Designing an antibody Fv against the enamine deaminase RidA

The target is RidA from Acetobacteraceae, a YjgF/YER057c/UK114 family protein that clears reactive enamine intermediates. Its site spans helices, strands and connecting loops, and mixes hydrophobic side chains with threonines and arginines.

Target sequence: MHAEDIHVRQLTGIDPTGGQAAPSLVEQCRAALEQGAQRLEQAGHTMEDVTRVVFLMRDTDGFPACFPLLREAFGAGRPATTLRLVPGFADPATLIEIELMVGPAE

Starting Fv: VH: QVQLVQSGAEVKKPGASVKVSCKASGYFNEIATMEWVRQAPRQGLEWMGEIILSIDIIRLNQKFKDRVTMTRDTSTSTVYMELSSLRSEDTAVYYCARSDAIWAEDYWGQGTLVTVSS VL: DIVMTQTPLSLSVTPGQPASISCRSSQSVQTDDGVNLLYWYLHKPGQPPQLLIYEASNRASGVPDRFSGSGSGTDFTLKISRVEAEDVGVYYCMQYFQSLKTFGGGTKVEIK

Backbone model:
Amino acid sequence: MHAEDIHVRQLTGIDPTGGQAAPSLVEQCRAALEQGAQRLEQAGHTMEDVTRVVFLMRDTDGFPACFPLLREAFGAGRPATTLRLVPGFADPATLIEIELMVGPAE
Amino acid sequence: QVQLVQSGAEVKKPGASVKVSCKASGYFNEIATMEWVRQAPRQGLEWMGEIILSIDIIRLNQKFKDRVTMTRDTSTSTVYMELSSLRSEDTAVYYCARSDAIWAEDYWGQGTLVTVSS
Amino acid sequence: DIVMTQTPLSLSVTPGQPASISCRSSQSVQTDDGVNLLYWYLHKPGQPPQLLIYEASNRASGVPDRFSGSGSGTDFTLKISRVEAEDVGVYYCMQYFQSLKTFGGGTKVEIK
């Protein structure tokens, strides 16, 4: 069954074990994308298969610094993107959370 | 096949307001912004501000923040820029533009001439 | 606000010869991760502006390879290796650091 939708949620770049200074937005974005790629590979997909990406942020300051990472991560796929503002995250050090969807484009 | 179509030229008197529309058609990513840029005669481009449509966040050039209002009508895919308390220095061509900075694509309207004269 | 200063204000170029335009920002537009939030636009007569270069050195889709951008931090350069008649117009640098945009004053390029 190759038509099933896949939705990878709660990708963050925060190390739950702590003990170090909080990662920058770009560091969190990179780690979230790497984690997403791993989860997709376990499901038989690549990042180029992603059809929609959701970004969850408290505030968009500094987000453009992540754009080269996004272009590199998704390659020729060019997923539809959605941005949502949230009031906060469970871990206050979180600056960005990513969701990846594989399936029909909207 | 992205298109931005702006409202027509306007002539206004000092102290009046002008409201320029920008209607978008075609597909855009939700992170893309709608921006307003103007050019006065024999002058360079001047960024006025932007709206991030998916989250309704507006950012304005400090020079204009007391005189510019940006709004949208999602049912018609139209964004508006209203400039109040017009002066002769506000005579310019006003452009809307849609920027997708992730994929490095932008689309511009045709421009709207606003002439402020007594 | 970050001020963008372009030089020269105008260029008159023999067709087929190179052109070079400089842009300097009043403060660094480079992120801690090395991304230069610096963009080049061309405004041809009778047309809206068009994006040429993004993030200092990357050509936008459809832009000929005779256009190249370089630089980092506060000093940036746009080069046209061989100027053609269709390259006439005003070139602007623009920065998008800290979520606000400012354009340089422009450089007019003409054919002599």

Binder residues carry H: for the heavy chain or L: for the light chain, and target residues have no prefix. Numbering is sequential along each chain and follows no antibody scheme. Every structure and binding outcome here is computed, not measured.

1. The predicted outcome of L:Y54D for engagement of the target is a loss. The framework tyrosine lies against Arg71, whereas aspartate forms a salt bridge with it. L:Val35 and L:Leu37 also lose their contacts with Pro68 and Pro64. The new charge pair apparently cannot make up for the lost packing.

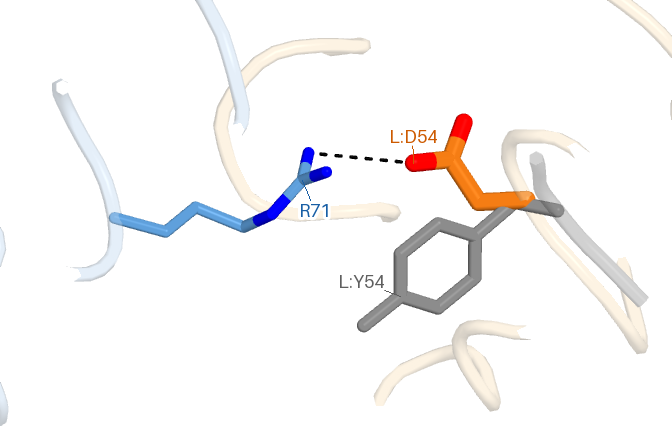
L:Y54D beside Arg71, with the old side chain gray, the new one orange and the target blue. Only one of the repeated predictions is pictured each time, with dashes for its possible hydrogen bonds; some don't hold up in repeat predictions, and the text doesn't count them.

2. With H:I57E, L:D33E, L:L37M and L:E55L in place, the binder is predicted to fall far short of the best design so far. L:Glu33 gains a hydrogen bond to Ser24, and L:Met37 still meets Pro64. However, H:Glu57 leaves Leu85, and Arg71 loses its salt bridge to L:Glu55 and its hydrogen bond to H:Ala101, though it gains one to L:Tyr54. Removing the arginine's counter-charge is a plausible cost, but no mutation is isolated.

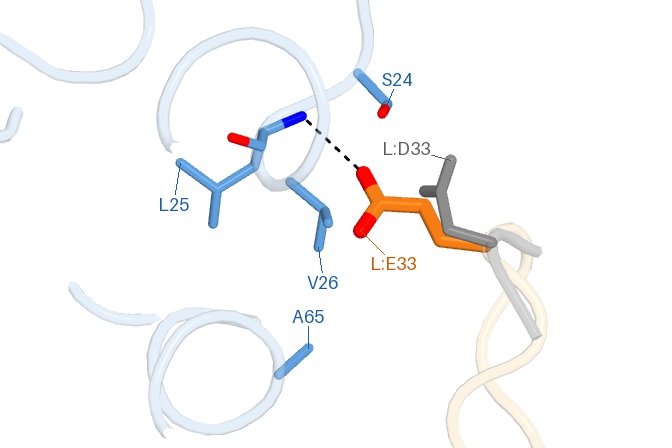
L:D33E near Ser24 and Val26, with the old binder laid onto the new pose.

3. With H:Y27V, H:E30T, H:I55M and L:L37M, predicted binding weakens. Both methionines keep their predecessors' partners, while H:Val27 gives up a faint contact with Ala80. H:Thr30 bonds to the Thr81 backbone but lacks the glutamate's backbone pairing and its contacts with Thr82. A looser hold on this strand may contribute, although the cause cannot be assigned.

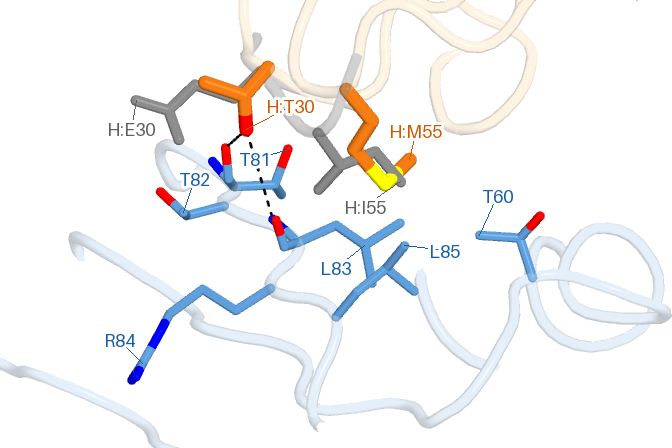
H:E30T and H:I55M with Thr60 and the strand from Thr81 to Leu85.

4. For the binder carrying L:L37W, the modelled association is strongly disfavored relative to the best design so far. Tryptophan keeps the leucine's contact with Pro64 and adds Ala65, but L:Thr31 loses Ala65 and L:Asp33 loses Val26. The bulky indole probably displaces its neighbors in CDR-L1.

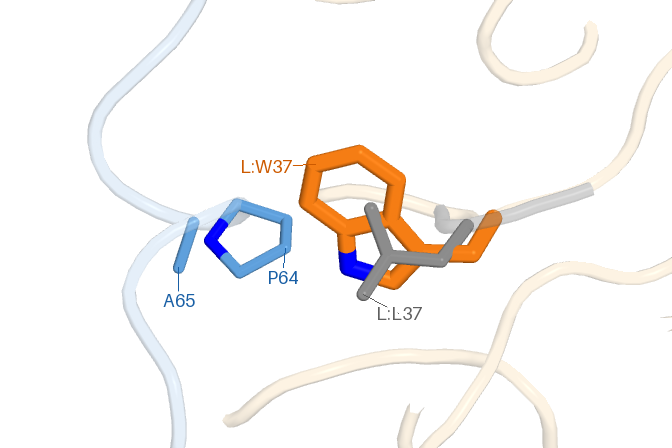
L:L37W beside Pro64 and Ala65.

5. The H:I55V variant, built from the best design so far, is predicted to bind neither more strongly nor more weakly. Valine meets Leu83 and Leu85 as isoleucine does, so the extra carbon seems dispensable at this CDR-H2 position. The starting design remains the reference.

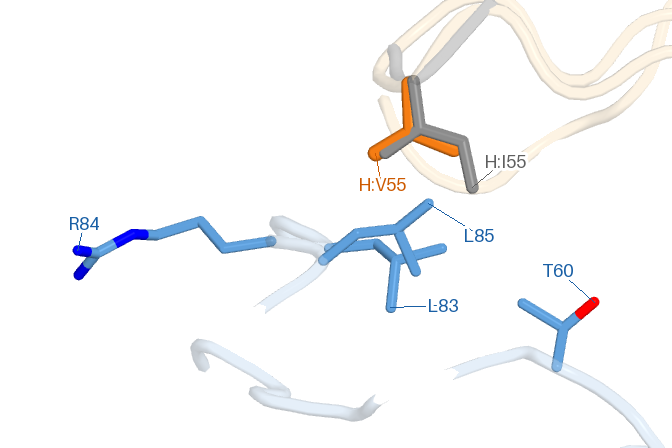
H:I55V beside Leu83 and Leu85.

6. If H:D56G, H:I57T, H:A101G and L:T31A are made, the binder is expected to bind about equally well. Neither residue at H:56 has a lasting target contact. H:Gly101 loses Phe67 but keeps its backbone hydrogen bond to Arg71, which needs no side chain. Packing at Leu85 and Ala65 thins, and H:Glu30 loses hydrogen bonds to Thr81 and Thr82. The contacts do not explain this tolerance, which cautions against blaming those bonds alone in round 3. The mutations are not kept.

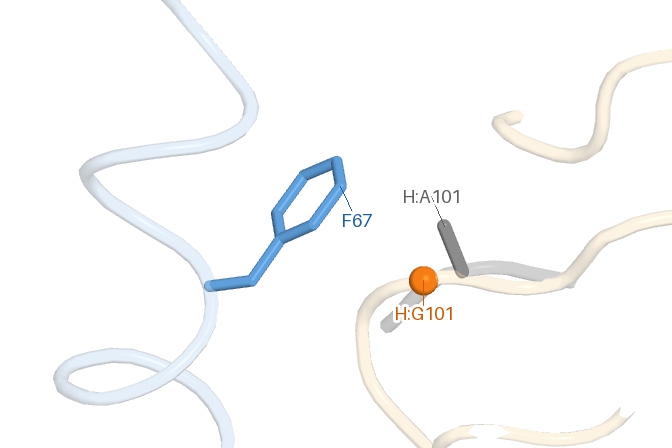
H:A101G beside Phe67.

7. The predicted outcome of H:I31T is an improvement in target engagement. In CDR-H1, isoleucine offers only nonpolar contact, with Phe63 and Leu83. Threonine leaves Phe63, settles against Thr81, Thr82 and Leu83, and hydrogen-bonds to Thr81. A small branched side chain with a hydroxyl seems to suit this partly polar strand. The mutation is carried forward.

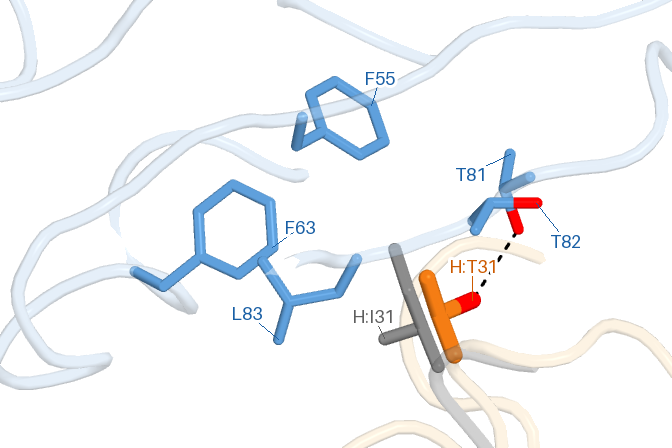
H:I31T among Phe55, Phe63, Thr81, Thr82 and Leu83.

8. With H:N29V in place, the binder is predicted to underperform the best design so far. Asparagine hydrogen-bonds to the Thr81 backbone, while valine has no polar side-chain group and makes no stable contact. A new bond from H:Ser54 to the Leu83 backbone apparently does not compensate.

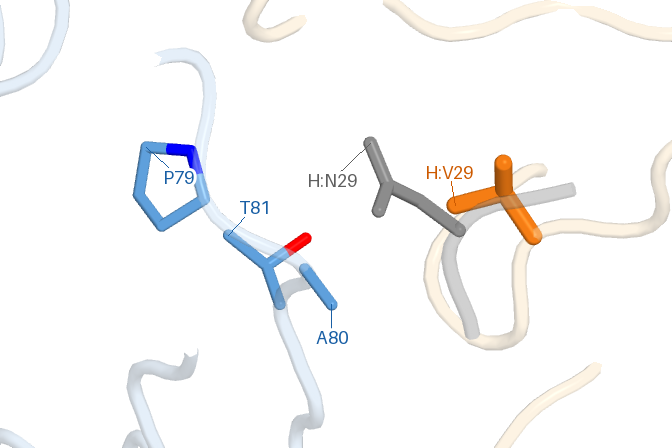
H:N29V near Pro79, Ala80 and Thr81.

9. With H:I55V, now tested alongside H:Thr31, computed binding holds steady. Valine loses the isoleucine's contact with Arg84 but retains Leu83 and Leu85, suggesting that the leucines are the more important partners. The best design so far keeps isoleucine.

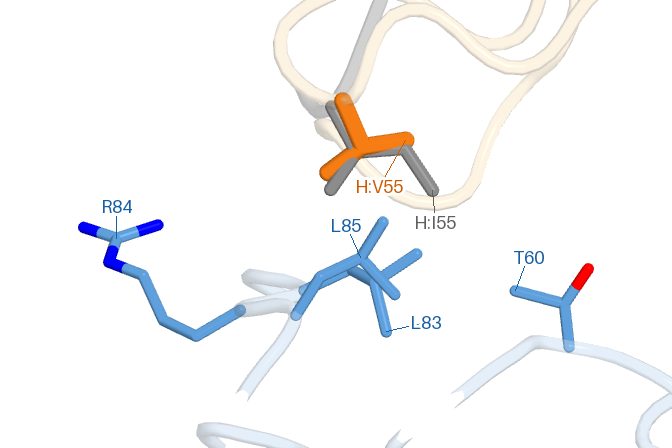
H:I55V with Leu83, Arg84 and Leu85.

10. For the binder carrying H:L53P, H:I55V, H:A101G and L:L37F, the modelled association is favored over the best design so far. L:Phe37 covers Ala65 as well as Pro64, though L:Thr31 loses its packing on Ala65. H:Val55 keeps the leucines, and H:Gly101 keeps its bond to Arg71 while leaving Phe67. H:Pro53 has no lasting target contact but may influence loop shape. CDR-H1 also adjusts: H:Tyr27 meets Ala80, H:Glu30 bonds to the Leu83 backbone, and H:Thr31 trades Thr82 and Leu83 for Phe63. No single mutation can take the credit, and all four are carried forward.

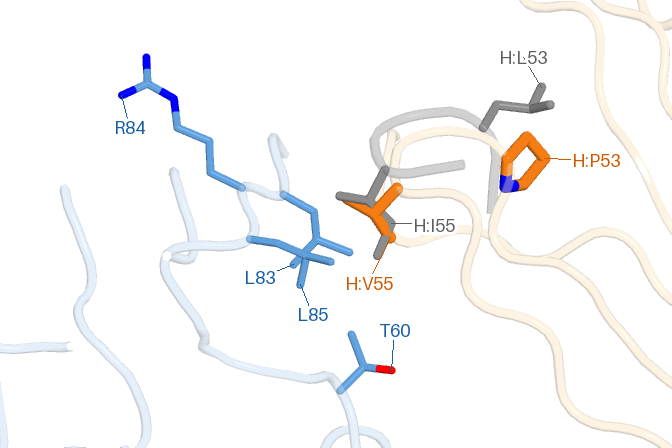
H:I55V and H:L53P with Thr60, Leu83, Arg84 and Leu85.

11. The variant with H:I57V, L:D33N, L:N36S and L:F37L is predicted to be neither a stronger nor a weaker binder. H:Val57 keeps Leu85 but loses Thr60, L:Asn33 still meets Val26, and position L:36 stays off the interface. L:Leu37 gives up Ala65, which L:Thr31 regains. Phenylalanine thus seems optional in this combination, but the mutations are not kept.

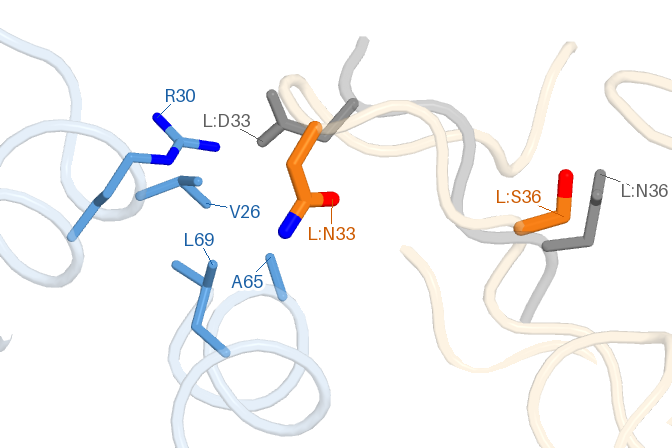
L:D33N and L:N36S with Val26, Arg30, Ala65 and Leu69.

12. If H:T31I, H:I102V, L:T31I and L:E55R are made, the binder is expected to bind far worse. It cannot be placed reliably on the target, so only the old contacts offer clues. The mutations remove the hydroxyl beside Thr81, shorten the side chain against Phe67 and Leu70, and put a positive charge where glutamate pairs with Arg71. Any of these could contribute.

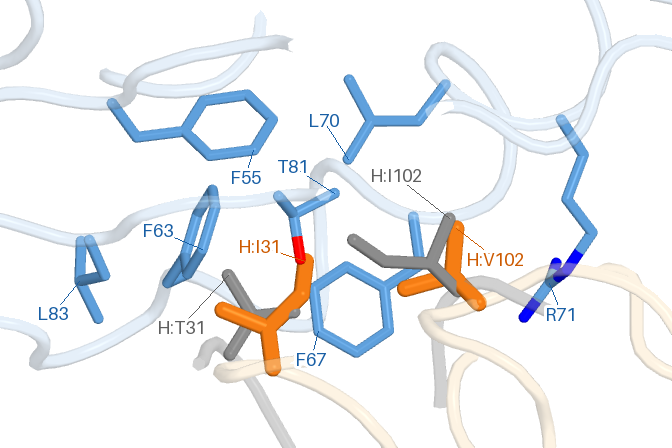
H:T31I and H:I102V with Phe63, Phe67, Leu70, Arg71 and Thr81.

13. The predicted outcome of H:N29L, H:S54G, H:I57L and L:F37Y is a large loss of engagement. L:Tyr37 adds a hydrogen bond to the Ala65 backbone, and H:Leu57 retains Leu85. But H:Leu29 loses Thr81, H:Gly54 no longer grazes Leu83, and H:Glu30 loses its bonds to the backbone of that strand. The pattern echoes round 8 and suggests a need for polarity at H:29, although the other mutations may share the cost.

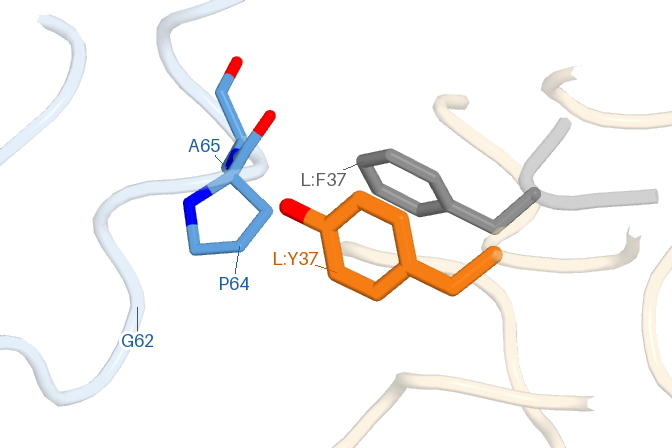
L:F37Y beside Gly62, Pro64 and Ala65.

14. With H:I57L alone in place, the binder is predicted to match the best design so far. Leucine keeps Thr60 and loses Leu85, while H:Ile52 gains Leu83 and H:Tyr27 leaves Ala80. This mutation by itself is therefore unlikely to explain round 13. It is not kept.

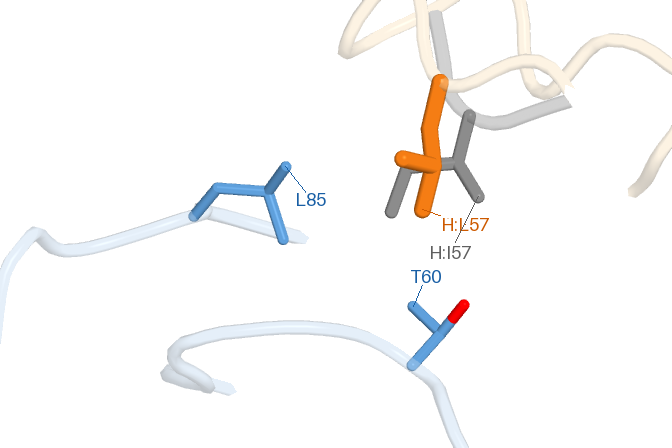
H:I57L beside Thr60 and Leu85.

15. With L:D33F, computed binding is essentially unchanged. Phenylalanine rests on Val26, as aspartate does, and also reaches Glu27. Neither the negative charge nor the added surface seems decisive here, and aspartate stays.

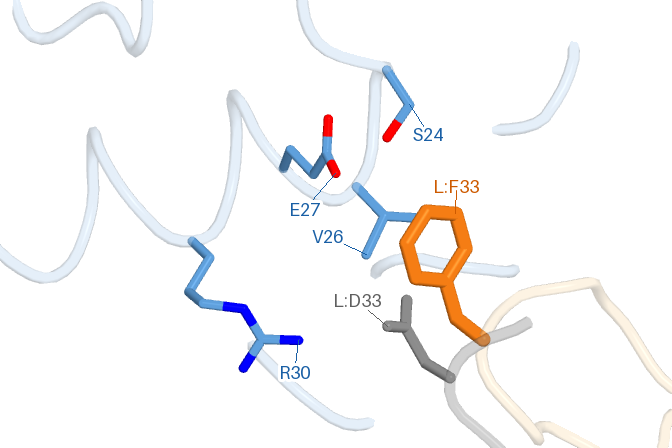
L:D33F with Ser24, Val26, Glu27 and Arg30.

The best design overall comes from round 10 and carries H:I31T, H:L53P, H:I55V, H:A101G and L:L37F. Its interface is modelled with confidence, and it is predicted to bind far better than the starting Fv.

Final Fv: VH: QVQLVQSGAEVKKPGASVKVSCKASGYFNETATMEWVRQAPRQGLEWMGEIIPSVDIIRLNQKFKDRVTMTRDTSTSTVYMELSSLRSEDTAVYYCARSDGIWAEDYWGQGTLVTVSS VL: DIVMTQTPLSLSVTPGQPASISCRSSQSVQTDDGVNFLYWYLHKPGQPPQLLIYEASNRASGVPDRFSGSGSGTDFTLKISRVEAEDVGVYYCMQYFQSLKTFGGGTKVEIK

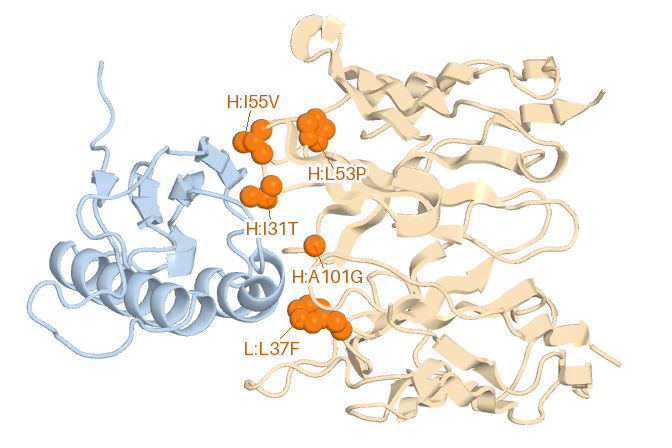
The final complex, with the target pale blue, the binder pale orange and the side chains that differ from the start as orange spheres.

Along the target strand at Thr81, the predictions favor compact side chains that can hydrogen-bond: asparagine at H:29 and threonine at H:31, each supported by a single mutation. Near Leu83 and Leu85, they accept modest aliphatic residues, with isoleucine or valine at H:55 and isoleucine or leucine at H:57. Over Pro64, leucine or phenylalanine fits at L:37.

The favored design surrounds Arg71 with the ring of L:Tyr54, the negative charge of L:Glu55 and hydrogen bonds from the CDR-H3 backbone. Nearby, H:Ile102 covers Phe67 and Leu70, H:Trp103 lies among Arg71, Phe74, Arg78 and Pro79, and H:Glu105 pairs with Arg78, although none of these three is tested alone.

The predictions disfavor hydrophobic residues at H:29, tryptophan at L:37 and aspartate at L:54. Replacing L:Glu55 with a nonpolar or positive residue also looks risky, though that evidence comes only from combined mutations.